Designing a nanobody against a Lactiplantibacillus DUF2922 domain-containing protein

Target, a DUF2922 domain-containing protein from Lactiplantibacillus (possibly one domain of it): MKTLDLSFKTSTNKVHHLKLHYANDNLSKDVVSKAMADLAATKLFVKDGENLVAEPLAAKYVETIETPIVTAPKA

Starting nanobody, numbered sequentially along the chain: EVQLVESGGGLVQAGESLRLSCAASGSIFGILAAGWYRQPPGKQREGVAAILADGTTSYAESVKGRFAISKANAKNTVYLQMNSLRPEDTAVYYCKVSDILSPYWGQGTQVTVSS

All structures and effects on binding described here are computed predictions, not laboratory measurements.

Step 1. Claim: Leu52→Ala in the binder's CDR2 improves on the parent, here the starting design. Agree or disagree? Prediction: disagree; it binds worse. The binder's Leu52 rests against the target's Leu18, Leu39 and Phe45, whereas the alanine variant has no reliable modelled pose. A lone methyl group probably cannot fill this hydrophobic patch. The parent stays.

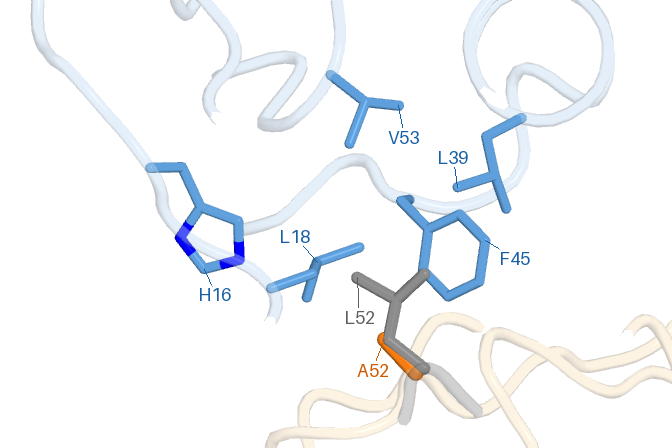
Leu52→Ala near the target's His16, Leu18, Leu39 and Phe45, with the old side chain gray, the new one orange and target residues blue. Dashes in these pictures mark polar contacts in a single prediction; the discussion ignores those that don't recur across predictions.

Step 2. Should Ala33→Arg in CDR1 with Ile51→Leu in CDR2 be a priority to make? Prediction: no; binding falls sharply. The binder's Ala33 lies against the target's Phe45, which Ile51 only grazes. The variant cannot be placed with confidence. A long, charged arginine plausibly fits badly where a methyl group meets an aromatic ring, but the two mutations are not separated. Neither is kept.

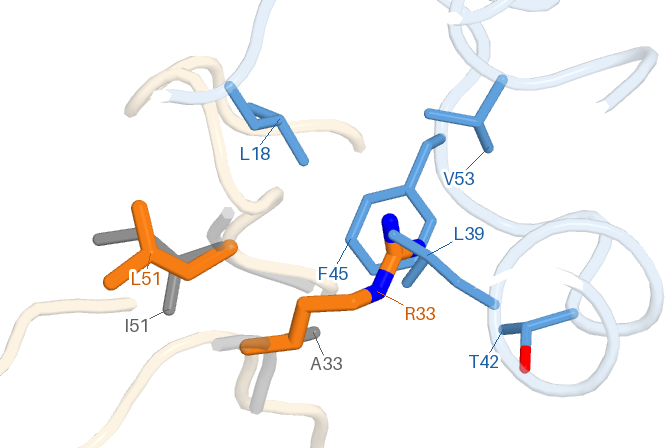
Ala33→Arg and Ile51→Leu, laid onto the parent's pose, near the target's Leu18, Leu39, Thr42 and Phe45.

Step 3. Would Asp54→Ile in CDR2 hurt the binder's grip? Prediction: yes, it would weaken binding. The binder's Asp54 hydrogen-bonds to the target's His16 and touches Leu18. Isoleucine has no side-chain atom able to make that bond, which may explain the loss, although its pose is too uncertain to check. Aspartate stays.

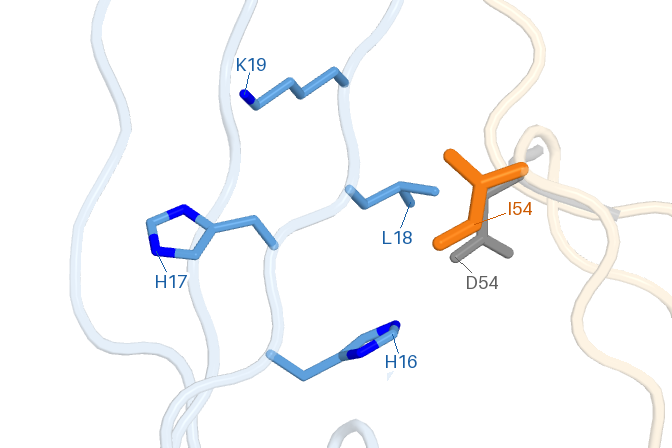
Asp54→Ile beside the target's His16, His17, Leu18 and Lys19.

Step 4. How should Ser98→Phe in CDR3 rank against the parent in binding? Prediction: above it. Serine has no stable contact with the target, while phenylalanine reaches the target's Asp38 and Leu39 on a helix and Thr42 and Phe45 in a loop. The ring probably covers nonpolar surface that serine leaves unused. Elsewhere, the binder's Tyr37 gains a hydrogen bond to the target's Thr42, and its Leu52 meets the target's His16 and Leu52. The binder's Ser58 loses its bond to the target's Val46 backbone, and Ile100 leaves the target's Ala35. This variant becomes the parent.

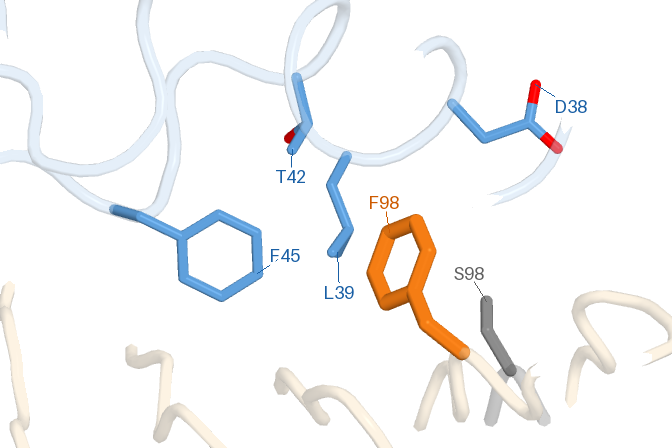
Ser98→Phe among the target's Asp38, Leu39, Thr42 and Phe45.

Step 5. Up, down or flat: how does Leu52→Val in CDR2 with Ile100→Tyr in CDR3 affect binding? Prediction: far down. The binder's Leu52 contacts the target's His16, Leu18, Phe45, Leu52 and Val53, and Ile100 contacts the target's Leu4, Leu20 and Leu27. No dependable pose emerges for the variant. Valine may be too short, echoing the alanine result, or tyrosine too bulky; their shares are unknown. Both are dropped.

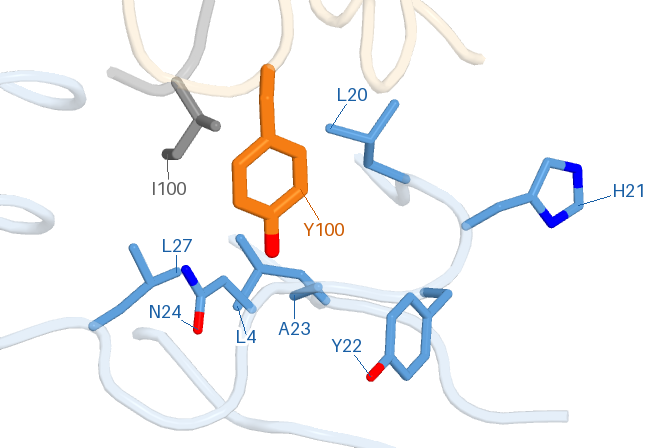
Ile100→Tyr near the target's Leu4, Leu20, Tyr22 and Leu27.

Step 6. Claim: Asp54→Glu in CDR2 makes a better binder than the parent. Agree or disagree? Prediction: disagree; it is about equal. Glutamate preserves the hydrogen bond to the target's His16, though the binder's Leu52 loses touch with that histidine. Set beside step 3, this suggests that the carboxylate matters more than the exact length of the side chain. The parent keeps aspartate.

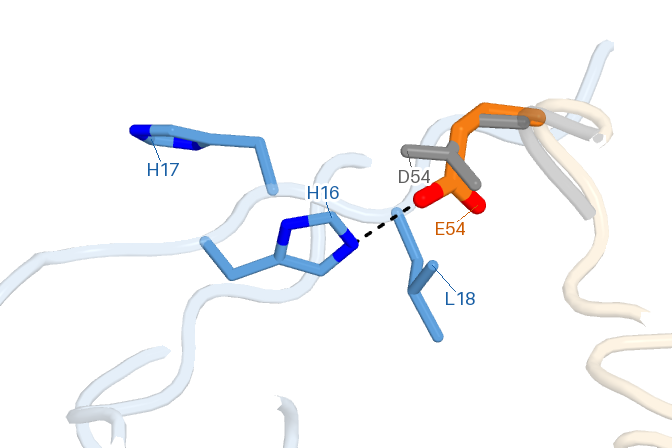
Asp54→Glu beside the target's His16, His17 and Leu18.

Step 7. Does Thr56→Ala in CDR2 deserve priority? Prediction: not particularly; binding is essentially unchanged. Threonine leans on the target's Leu52, which alanine only brushes. The binder's Ser58 regains its bond to the target's Val46 backbone, while Tyr37 loses its bond to the target's Thr42 and the binder's Leu52 leaves the target's His16. These shifts may cancel or simply matter little. Threonine remains.

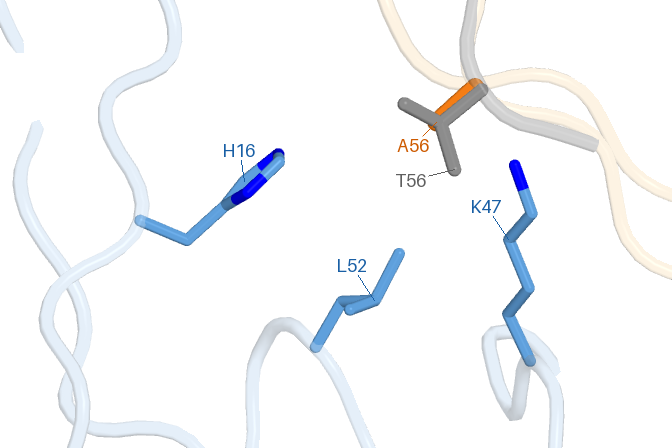
Thr56→Ala near the target's His16, Lys47 and Leu52.

Step 8. Would Phe29→Leu in CDR1 loosen the binder's hold? Prediction: no, binding should hold steady. Phenylalanine spreads across the target's Tyr22, Ala23, Asn24 and Leu27, while leucine retains just Tyr22. Hydrophobic contact with that tyrosine may be all this position needs to supply. With nothing gained, Phe29 stays.

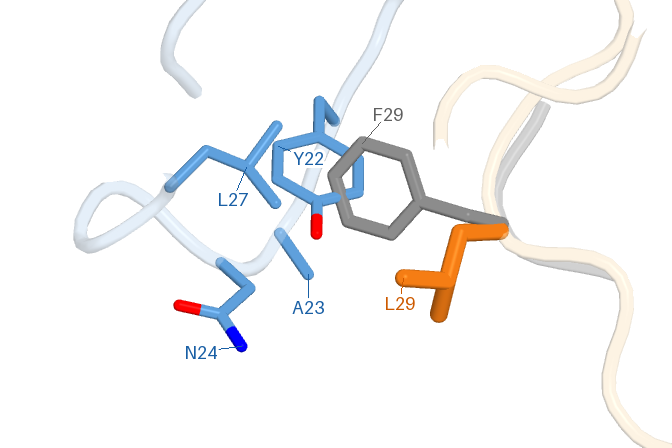
Phe29→Leu beside the target's Tyr22, Ala23, Asn24 and Leu27.

Step 9. Where does Gly30→Leu in CDR1 rank against the parent? Prediction: above it. Glycine, lacking a side chain, scarcely reaches the target's Leu20. Leucine settles against both Leu20 on a strand and Tyr22 in the following loop, probably burying more hydrophobic surface. The gain comes even though the binder's Leu52 loses the target's Leu52 and Ile100 loses the target's Leu4. Leu30 joins Phe98 in the new parent.

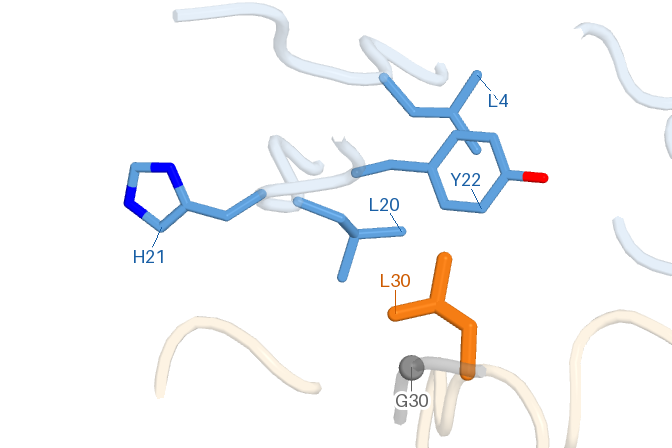
Gly30→Leu near the target's Leu4, Leu20, His21 and Tyr22.

Step 10. Up, down or flat: what does Ile51→Ala in CDR2 do to binding? Prediction: flat. Both side chains make only glancing contact with the target's Phe45, so little changes at the interface. This tolerance points toward Arg33 as the likelier trouble in step 2, without proving it. Ile51 is retained.

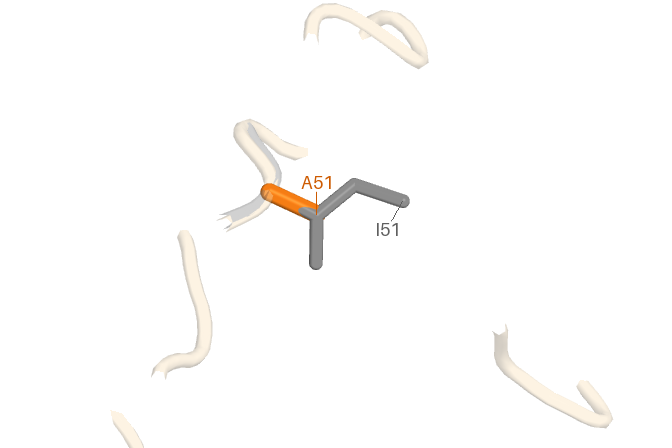
Close-up of Ile51→Ala, with no target residue near enough to be drawn.

Step 11. Claim: Leu30→Phe in CDR1 with Thr56→Val in CDR2 outperforms the parent. Agree or disagree? Prediction: disagree; it binds worse. Phenylalanine meets the target's Leu20 and Tyr22 just as leucine does. Valine firms up a faint contact with the target's Leu52, and the binder's Ser58 bonds to the target's Val46 backbone again. These contacts do not explain the decline, and neither mutation is tested alone. The parent stands.

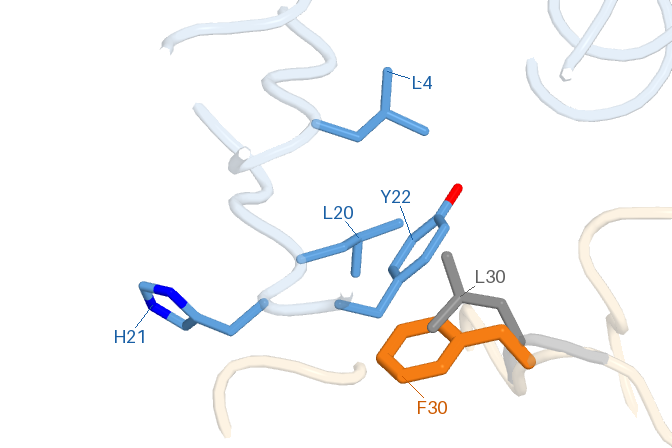
Leu30→Phe near the target's Leu4, Leu20, His21 and Tyr22.

Step 12. Should Leu30→Phe in CDR1 with Asp54→Asn in CDR2 be prioritized? Prediction: no; binding falls. Phenylalanine now touches the target's His21 as well as Leu20 and Tyr22. Asparagine stays against the target's Leu18 but lacks aspartate's charge and loses the hydrogen bond to His16. That loss could account for the result, but so could Phe30, which this step shares with the previous one. Neither mutation is carried forward.

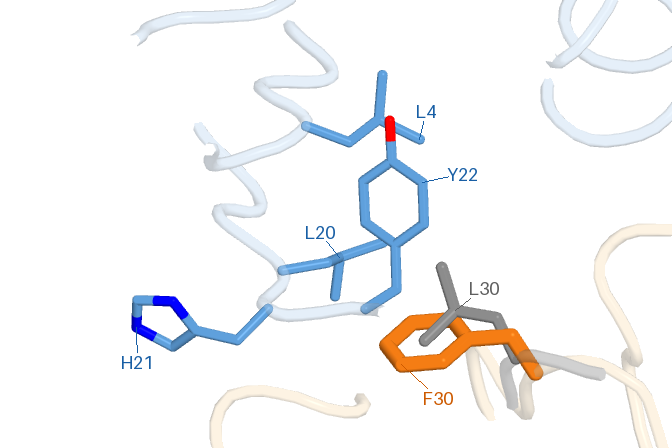
Leu30→Phe beside the target's Leu20, His21 and Tyr22, with Leu4 also drawn.

Step 13. Would Thr57→Asn in CDR2 weaken the binder's grip? Prediction: no, binding should stay much the same. Either residue merely skims the target's Lys47, so exchanging one small polar side chain for another at this fringe seems to matter little. The parent keeps Thr57.

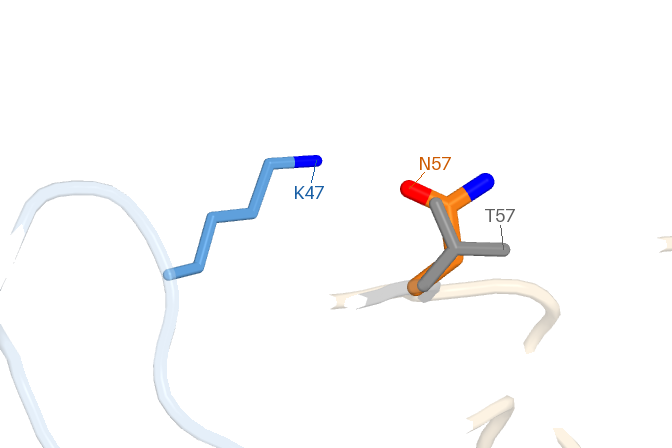
Thr57→Asn near the target's Lys47.

Step 14. How does Ser58→Thr in CDR2 rank against the parent? Prediction: above it. Serine hydrogen-bonds to the backbone of the target's Leu44 and lies against Phe45 and Val46. Threonine preserves all of this and also reaches the target's Lys47. Its extra methyl group probably tightens the fit along this loop while the hydroxyl stays in place. Thr58 enters the parent.

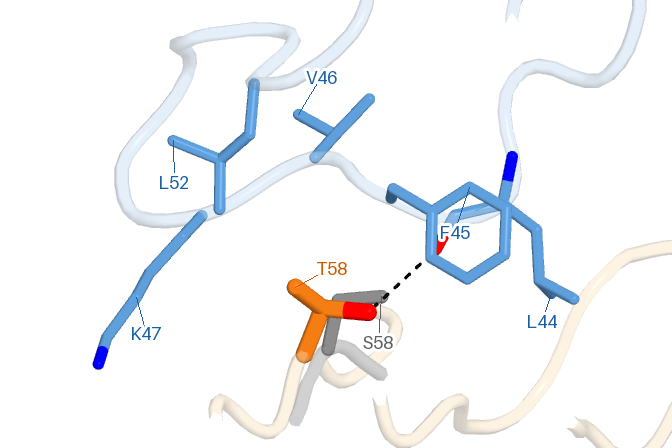
Ser58→Thr alongside the target's Leu44, Phe45, Val46, Lys47 and Leu52.

Step 15. Up, down or flat: how does Gly35→Ile in CDR1 with Phe98→Ser in CDR3 affect binding? Prediction: steeply down. Serine gives up phenylalanine's contacts with the target's Leu39, Thr42 and Phe45. Glycine lies just within reach of the target's Leu44, and isoleucine adds only faint contact with Leu39 and Phe45 as the binder adopts a different pose. Reversing step 4 probably explains part of the drop, and crowding by isoleucine may add to it. Both mutations are discarded.

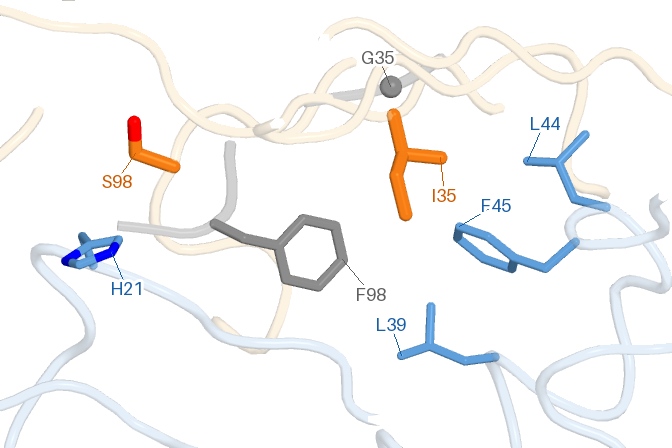
Phe98→Ser and Gly35→Ile, with the old binder laid onto the new pose, near the target's Leu39, Leu44 and Phe45.

Step 16. Claim: Phe29→Trp with Leu30→Ser, both in CDR1, beats the parent. Agree or disagree? Prediction: disagree; it binds worse. Tryptophan keeps the target's Tyr22 and trades Leu27 for Asn24. Serine loses leucine's contact with Tyr22 and hardly reaches Leu20, while the binder's Ile100 leaves the target's Ala35. Losing the hydrophobic contact gained in step 9 is a plausible cause, though tryptophan may contribute. The parent is unchanged.

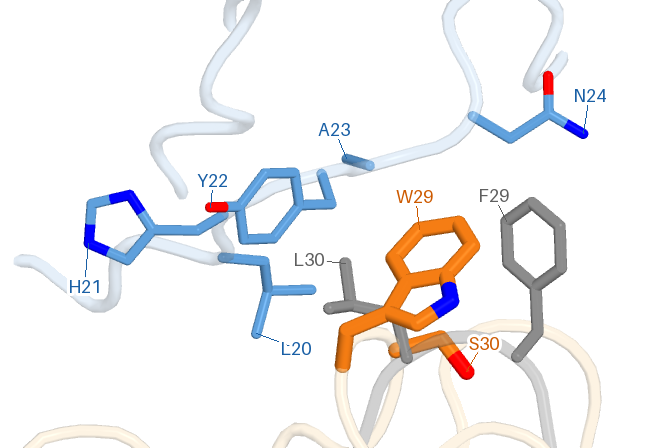
Phe29→Trp and Leu30→Ser, with the old binder laid onto the new pose, near the target's Leu20, Tyr22 and Asn24.

Step 17. Is Thr56→Ile in CDR2 worth prioritizing? Prediction: not especially; binding is about the same. Threonine lightly touches the target's His16, Lys47 and Leu52, while isoleucine rests more firmly on His16. Since alanine is also neutral here, the position appears tolerant, which makes Phe30 the likelier liability in step 11. Thr56 stays.

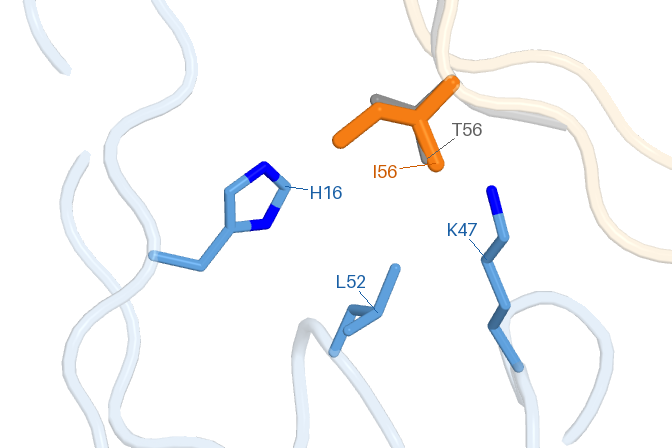
Thr56→Ile near the target's His16, Lys47 and Leu52.

Step 18. Would Ile28→Leu with Ile31→Val, both in CDR1, hurt the binder's grip? Prediction: no, they would improve it. Neither residue at position 28 has a lasting target contact, and both at position 31 only brush the target's Leu20. The binder's Ile100 loses the target's Ala35. The contacts do not explain the gain; a subtle change in loop shape is possible, and neither mutation can be credited alone. Both are kept.

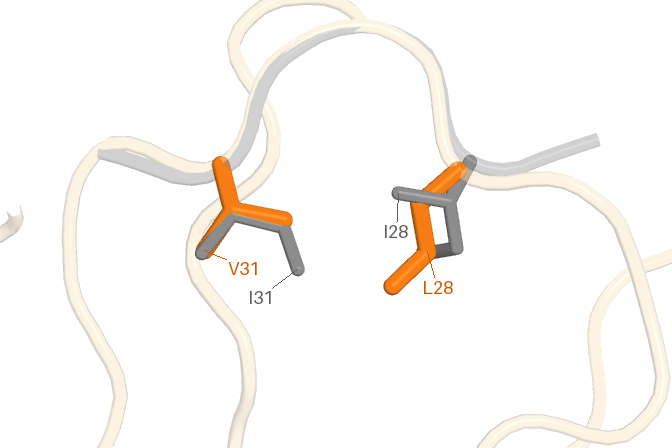
Close-up of Ile31→Val and Ile28→Leu, with no target residue near enough to be drawn.

The best design carries Ile28→Leu, Gly30→Leu, Ile31→Val, Ser58→Thr and Ser98→Phe. It is predicted to bind far better than the start, with a confidently modelled interface.

Final sequence: EVQLVESGGGLVQAGESLRLSCAASGSLFLVLAAGWYRQPPGKQREGVAAILADGTTTYAESVKGRFAISKANAKNTVYLQMNSLRPEDTAVYYCKVFDILSPYWGQGTQVTVSS

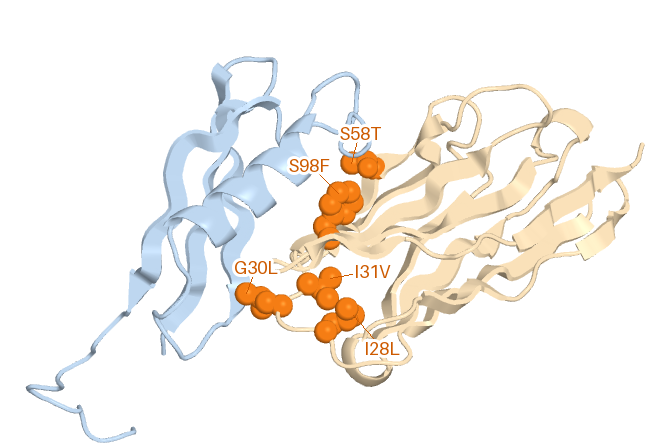
The final complex, with the target pale blue, the binder pale orange and side chains that differ from the start as orange spheres.

The predictions favor a binder that covers neighboring hydrophobic patches on this target. Around the target's Leu39, Leu44 and Phase45's ring, they favor phenylalanine at binder position 98 and leucine at 52, supported by Ala33, Ala50 and Tyr37. At the target's Leu20 and Tyr22, they favor leucine at binder position 30, flanked by Leu32 and either phenylalanine or leucine at 29.

Among polar contacts, the predictions favor threonine at binder position 58, bonding to the target's Leu44 backbone. An acidic residue suits position 54, although its hydrogen bond to the target's His16 is not evident in the final model. That model also has the binder's Tyr37 hydrogen-bonded to the target's Thr42, and its Lys64 in a salt bridge with the target's Asp48; neither framework residue is tested by mutation. Binder positions 51, 56 and 57 tolerate the single mutations tried but offer no predicted gain.

The predictions argue against shrinking the binder's Leu52, putting isoleucine at 54 or returning to serine at 98. Arg33, Ile35, Tyr100, Trp29, Asn54 and either phenylalanine or serine at 30 also warrant caution, though each appears only alongside another mutation.